# Refining a minibinder against a Chloroflexota MPN domain protein

A surface that mixes exposed hydrocarbon with charged groups poses two chemical problems at once. A binder must cover the greasy parts closely enough to displace water, while leaving each polar group either solvated or paired. The site on this MPN domain-containing protein from Chloroflexota is such a surface, with aromatic, aliphatic and charged side chains spread over helices and loops.

Target sequence: MLKISKQVGDRLISHALEESPNECCGLLLGQAGNDYPEITEIREITNIVNSPTRYQMDPQEYVNAWQESERRSLDVIACYHSHTRGANRFSETDRRLALENGWIDFPFVLVVLHDKVNPKILAFNVDSSGKVEEITVELI

Starting binder, a helical miniprotein of 86 residues: MKEEIKKIRESLENLIKDVKEYAKEKGISFAEAFEIIFMGKKEKIKELIEKAKEKGSKSLVRLFGGLHMIAEQLKELKEEKEKEKQ

Folding the sequences together gives this model.
Amino acid sequence: MLKISKQVGDRLISHALEESPNECCGLLLGQAGNDYPEITEIREITNIVNSPTRYQMDPQEYVNAWQESERRSLDVIACYHSHTRGANRFSETDRRLALENGWIDFPFVLVVLHDKVNPKILAFNVDSSGKVEEITVELI
Amino acid sequence: MKEEIKKIRESLENLIKDVKEYAKEKGISFAEAFEIIFMGKKEKIKELIEKAKEKGSKSLVRLFGGLHMIAEQLKELKEEKEKEKQ
């Protein structure tokens, strides 16, 4: 289970809509302790490829977000990106990169705008065997 | 233990400084320089990740993992654009 504050959930959807038809991306910060990590803050990161089918986080903004999290004693809990046309699933490319780069047991949040009237927030995890598991998202 | 984590953070800050200096010297974007420097120092990055794991710093492991993933994605994008020009 991944707990996301309602404020961050609203901002995730707004960010995805603002950047549509291009994909958006960023980082989700909060408290990793205990059994259920809780996301309380969002850091929007520029998608430097400006594409409706691909995202690429700006590396300097990524470093800046990490440095801010360290200064504020927050944990980086998850990354996110949006799908403006794609399926409600974590892509095979995303799975491969996560596995190859050792990003295991690190939540990936997906904002789906297939239906802009009914956007969805989904979350996924890649385990050590390369299996993708959907994580239950609870807006709090 | 905190001293070793501090040294790992300092190593990253030095790498970021190298990226900034390289971008300025070559007149290229931070992202282009980032890919070059981080892909050129793969073994050092792997060592830093292993040290972060040994010290139990999930935050640093996630940070380096994300940086490595960004560098690989940038390399793939560069290779795709080169193929499109052929």

All structures here are computed, and every verdict on binding is a prediction from the modelled interface, with nothing measured. The binder meets the target mainly through helix 4, with further contacts from helices 1 and 2. Each trial makes one or more changes to the template, meaning the best design so far, and is compared with it. Changes always refer to binder residues.

Trial 1. F30S removes a ring in helix 2 that rests on the target's P59 and Q60. The modelled interface is about as good as before, and the template stays. Serine makes no lasting contact, while binder L67 picks up target V63. The ring seems dispensable in this setting.

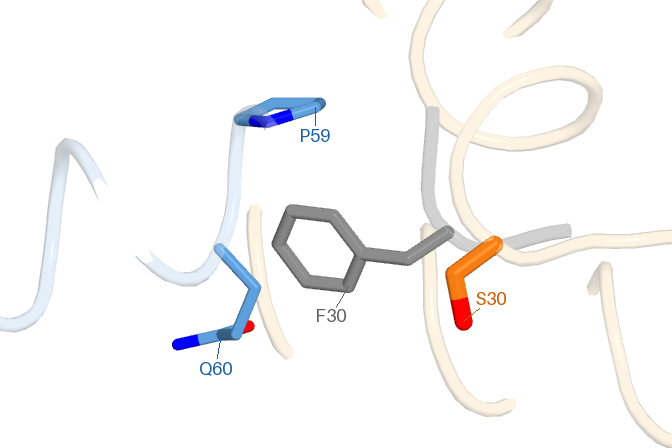
F30S beside target P59 and Q60, with the old side chain in gray, the new in orange and target residues in blue. These views use one predicted model apiece and draw its polar contacts as dashes; a bond that most other predictions lack is treated as absent in the text.

Trial 2. F30R replaces the same ring, and L63E replaces a helix 4 leucine lying against target Y62 and W66. The modelled interaction gets weaker, so neither is kept. R30 forms a salt bridge with target D58, and E63 retains the leucine's contacts. Holding a carboxylate against aromatic rings probably costs hydration, though the arginine may share the blame.

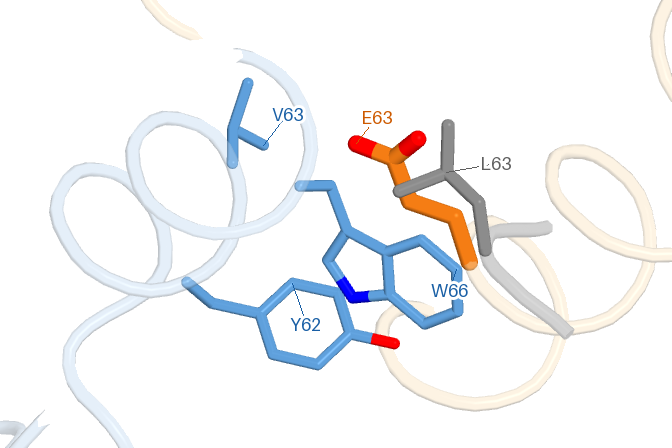
L63E with target Y62, V63 and W66.

Trial 3. L12E alters a helix 1 contact with target W66. In helix 4, L77F replaces a leucine touching target V49, R54 and Q56, and E80D shortens the acid paired with R54. The modelled interface holds level, and the template stands. E12 only grazes target V63, F77 covers V49 and R54, and D80 preserves the salt bridge. Either each change matters little or their effects cancel.

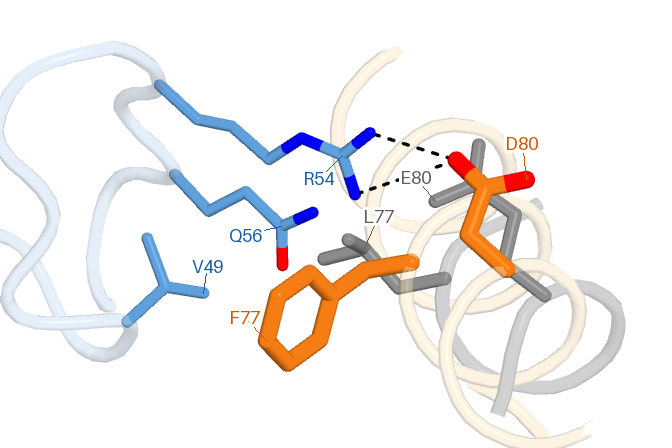
L77F and E80D with target V49, R54 and Q56.

Trial 4. R9K exchanges a helix 1 arginine that lies on target W66 and pairs with target E70. The modelled interaction is essentially unchanged, and arginine stays. Lysine keeps the salt bridge but leaves W66, suggesting that this piece of packing adds little.

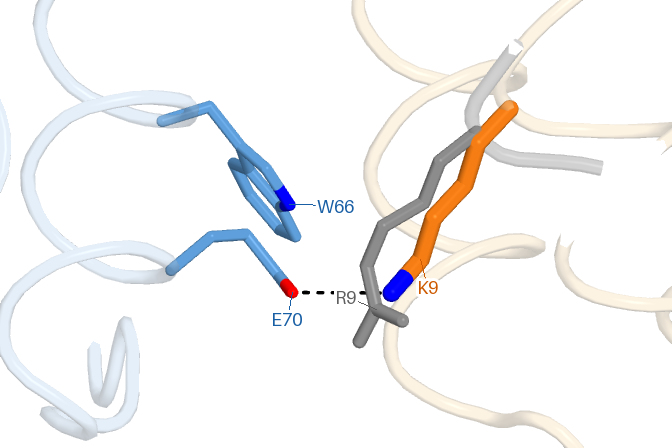
R9K with target W66 and E70.

Trial 5. E72D, E76K and L77D all fall in helix 4, where E72 brushes target N101, E76 has no regular partner, and L77 touches target V49, R54 and Q56. The modelled interface neither improves nor deteriorates, and nothing is carried forward. D72 and K76 make no steady contacts. D77 pairs with R54 as binder E80 lets go of it, so one salt bridge appears simply to replace another.

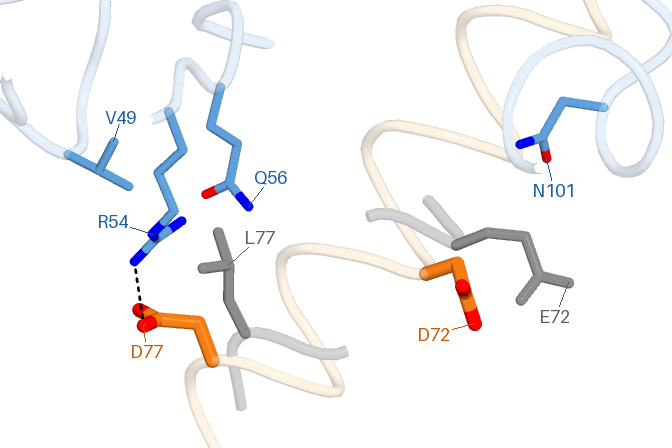
L77D and E72D with target V49, R54, Q56 and N101.

Trial 6. K55E reverses a charge in helix 3, where the lysine has no steady target contact, and G65E adds a side chain to a helix 4 glycine that just skims target N101 and W103. The modelled interface improves, and both changes enter the template. E65 lies against the target loop at G102 and W103, while E55 still has no partner. Added loop contact and a helix steadier without glycine are plausible reasons, but the charge reversal could also contribute.

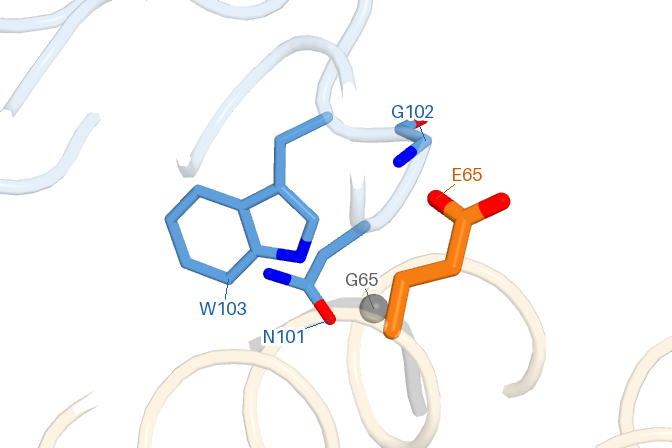
G65E with target N101, G102 and W103.

Trial 7. R62K, Q73R and L77Y are spaced along helix 4. In the template, R62 touches target Y62, W66 and F106, Q73 contacts target Q56 and L97, and L77 rests on target R54 and Q56. The modelled interaction gets stronger, and all three are carried forward. K62 adds packing on target W103 and hydrogen bonds to the backbone of G102 and I104. R73 hydrogen bonds to target Y55 and forms a salt bridge with D94, while Y77 covers V49 and R54. Long basic side chains may suit this surface because their stems cover hydrocarbon while their tips reach oxygen atoms, but this trial cannot divide the credit.

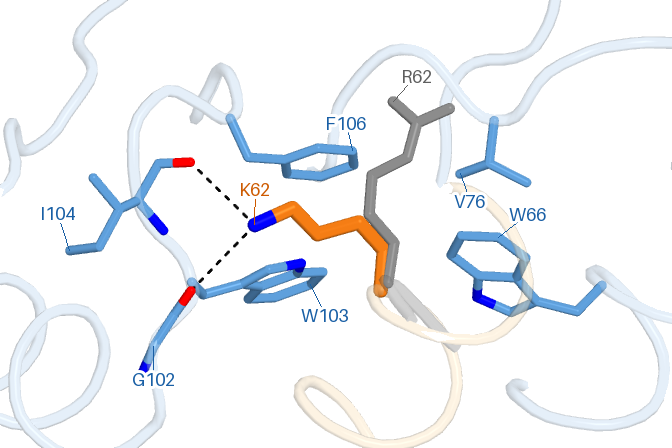
R62K with target W66, V76, G102, W103, I104 and F106.

Trial 8. R73Q restores the glutamine in place of the arginine bridging target Y55 and D94, and L74F enlarges a neighbouring leucine on target Q56. The modelled interaction stays about the same, as does the template. Q73 loses the salt bridge but still hydrogen bonds to the Y55 backbone, and F74 reaches target I48. The bridge may be worth little, or the extra packing may make up for it.

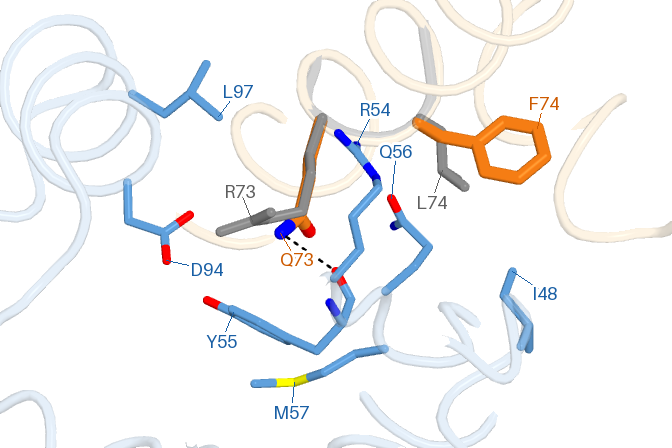
R73Q and L74F with target I48, R54, Y55, Q56, M57, D94 and L97.

Trial 9. E65Y, M69T and L74F replace the glutamate on target G102, the leucine on target Q56, and a methionine nestled among target L97, A98, N101, W103 and F108. The modelled interface deteriorates, and the set is dropped. Y65 spreads over target N101 to W103 and F74 again reaches I48, but T69 contacts only N101. Binder K62 also loses its hydrogen bonds to the loop. Threonine is probably too short to fill the methionine's hydrophobic niche, although the tyrosine could be responsible too.

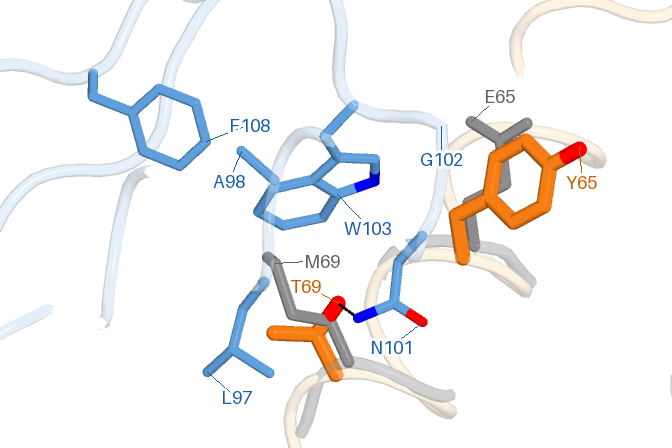
M69T and E65Y with target L97, A98, N101, G102, W103 and F108.

Trial 10. L67K puts a charge where a helix 4 leucine covers target Y62 and V63, and E76Q neutralizes an acid that now pairs with target R96. The modelled interaction gets much weaker, and both are discarded. K67 touches Y62 alone, and Q76 has no stable partner. Forcing an amine onto a nonpolar patch is a likely cost, perhaps compounded by the lost salt bridge.

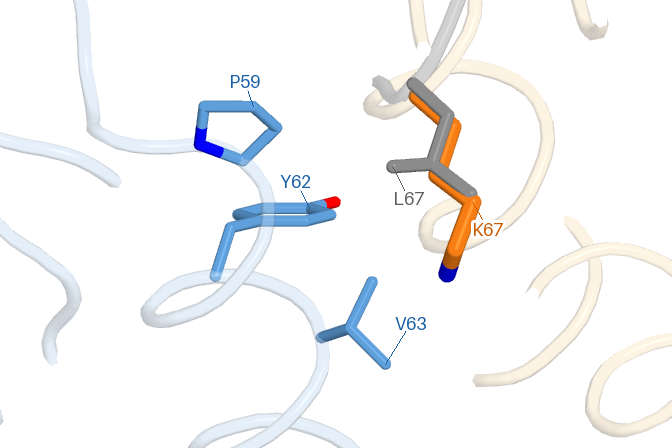
L67K with target P59, Y62 and V63.

Trial 11. L63V and L67I alter the leucines on the target's Y62, V63 and W66, while R73M replaces the arginine at target Y55 and D94. The modelled interface deteriorates, leaving the template in place. Binder V63 keeps only W66, and I67 only Y62. M73 preserves the packing but loses the salt bridge and the hydrogen bonds to Y55. Side chains that branch close to the backbone may fit this patch less well than leucine, though no change is tested alone here.

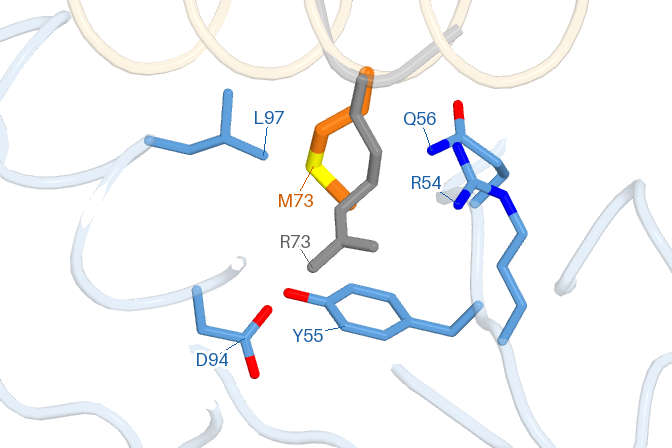
R73M with target R54, Y55, Q56, D94 and L97.

Trial 12. L63F enlarges the leucine that sits on target Y62 and W66. There is no appreciable change in the modelled interface, and leucine is retained. F63 adds contact with target V63 just as binder L67 loses it. The ring seems to fit, but merely takes over surface that was already covered.

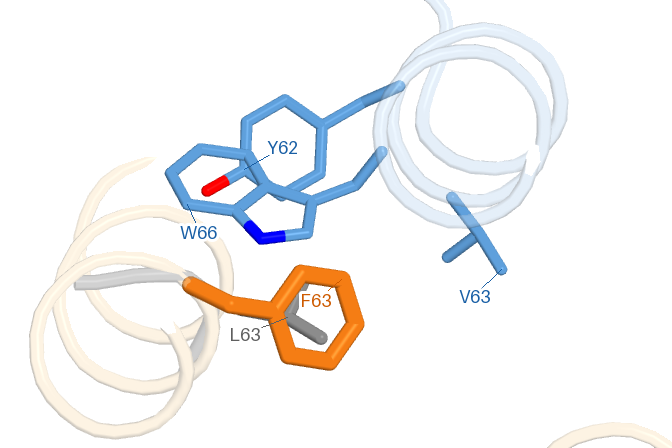
L63F with target Y62, V63 and W66.

Trial 13. E65L swaps the glutamate against target G102 for a hydrophobic residue of similar size. The modelled interaction gets weaker, so glutamate remains. L65 touches G102 and F106, but binder K62 gives up its hydrogen bonds to target G102 and I104, as it does in the design with Y65. The acid may help hold that lysine, one helical turn away, toward the loop.

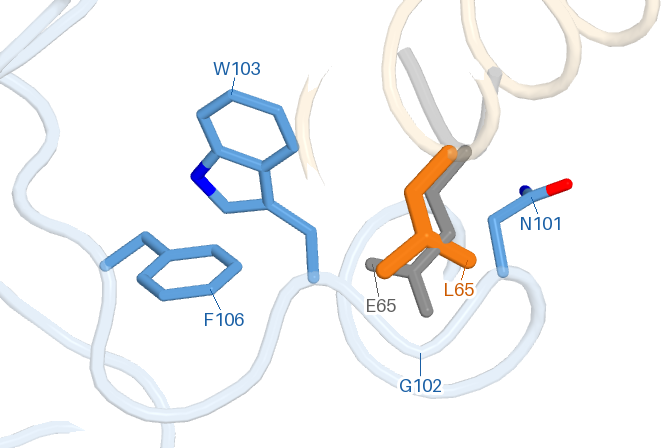
E65L with target N101, G102, W103 and F106.

Trial 14. F34H replaces a helix 2 phenylalanine that leans on target P59. The modelled interface improves, and H34 joins the template. Histidine touches the same proline, and binder I70 gains a backbone hydrogen bond with target Q56, while a few contacts elsewhere lapse. A smaller, more polar ring might let the helices settle differently, but the contacts do not clearly explain the gain.

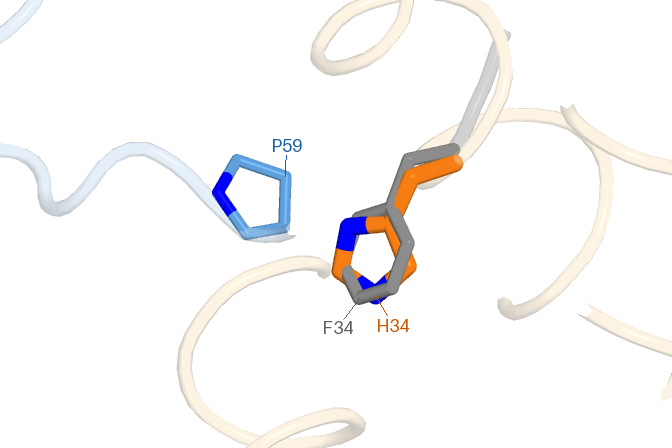
F34H with target P59.

Trial 15. F30I alters the ring on target P59 and Q60, S59D a helix 4 serine that grazes target W66, and Y77D the tyrosine over target V49 and R54. The modelled interface deteriorates sharply, and none is adopted. I30 hardly reaches P59, D77 trades packing for a salt bridge with R54, and D59 presses on W66 close to the target's acidic D75. Since earlier templates tolerate S30 and D77, repulsion at D59 is a suspect, along with the loss of the tyrosine.

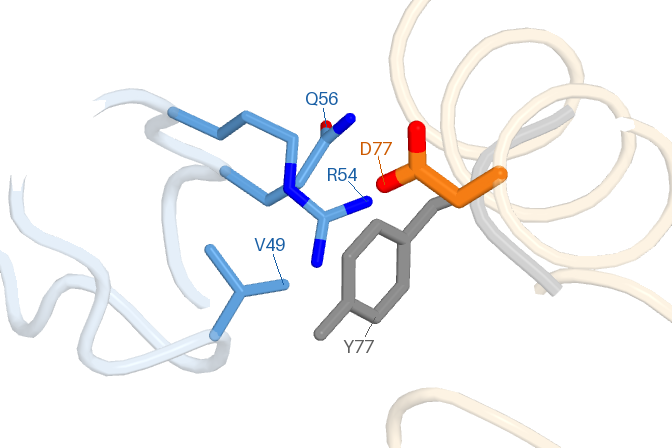
Y77D with target V49, R54 and Q56.

Trial 16. R9F, F30W and L67F put larger or more hydrophobic side chains in place of the arginine paired with target E70, the ring on target P59 and Q60, and the leucine on target Y62 and V63. The modelled interaction becomes far weaker, and the template is kept. F9 spreads across target V63, W66, Q67 and E70 with no salt bridge, W30 reaches target I48, and F67 adds P59. Together the rings may crowd the target helix, so that wider contact comes with a poorer fit.

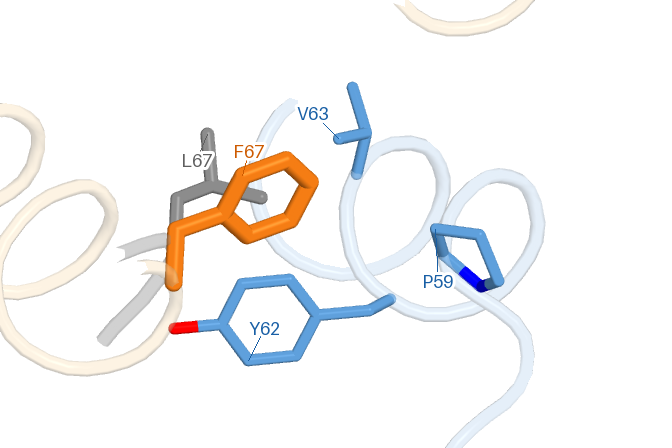
L67F with target P59, Y62 and V63.

Trial 17. R9Y alone replaces the arginine paired with target E70. The modelled interface comes out much the same, and R9 stays. Tyrosine rests on E70 and hydrogen bonds to it, so a neutral donor can apparently stand in for the positive charge.

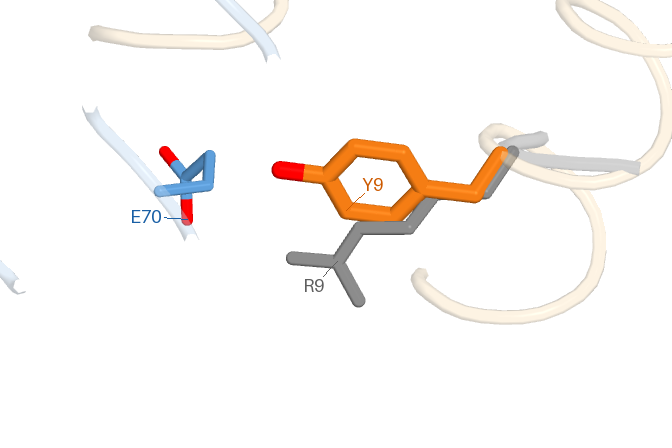
R9Y with target E70.

Trial 18. Y77L returns the tyrosine on target V49 and R54 to the original leucine. The modelled interaction gets weaker, and tyrosine is retained. L77 makes only glancing contact with V49, R54 and Q56, and binder I70 and L74 lose their backbone hydrogen bonds with Q56. This isolates a benefit of tyrosine, probably from its reach across the loop. Phenylalanine brings no net gain in the combined changes of trial 3, so a ring alone may not suffice.

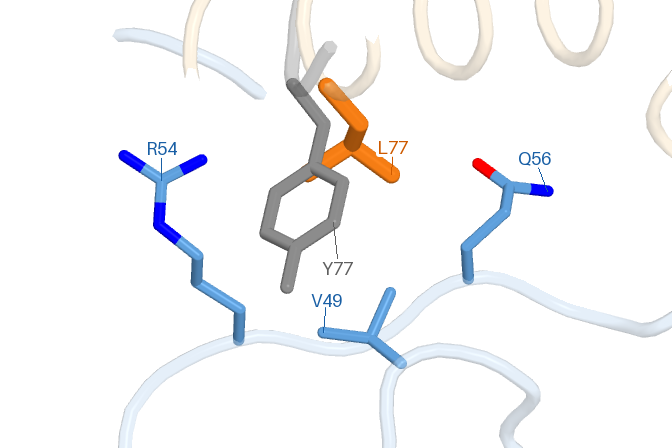
Y77L with target V49, R54 and Q56.

The best design is the template from trial 14, carrying F34H, K55E, R62K, G65E, Q73R and L77Y. Its interface is confidently predicted, and its modelled interaction is far stronger than that of the starting binder.

Final sequence: MKEEIKKIRESLENLIKDVKEYAKEKGISFAEAHEIIFMGKKEKIKELIEKAKEEGSKSLVKLFEGLHMIAERLKEYKEEKEKEKQ

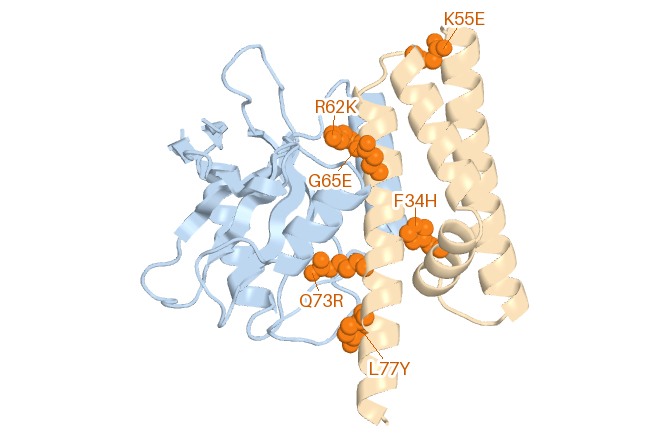
The final complex, with the target in pale blue, the binder in pale orange and the side chains that differ from the start as orange spheres.

The predictions favor a binder whose helix 4 lays well-fitted hydrocarbon along the site. That means leucine or phenylalanine at 63 and leucine at 67 over the target's Y62, V63 and W66, and methionine at 69 against target L97 and W103. Binder I70, never varied, covers target M57 and Y62.

Around this core, the models favor side chains that combine packing with polarity. Single changes support glutamate over leucine at 65, tyrosine over leucine at 77, and histidine over phenylalanine at 34. Lysine at 62 suits the target loop around G102, and arginine at 73 suits Y55 and D94, though neither is tested alone. Acids at 76 and 80 pair with target R96 and R54, while position 9 accepts arginine, lysine or tyrosine as a partner for target E70.

The combined trials give more tentative warnings against charges at binder 63 and 67, a short polar residue at 69, an acid at 59 near target D75, and several added bulky rings at once. On this target, extra contacts and salt bridges do not by themselves bring stronger predicted binding.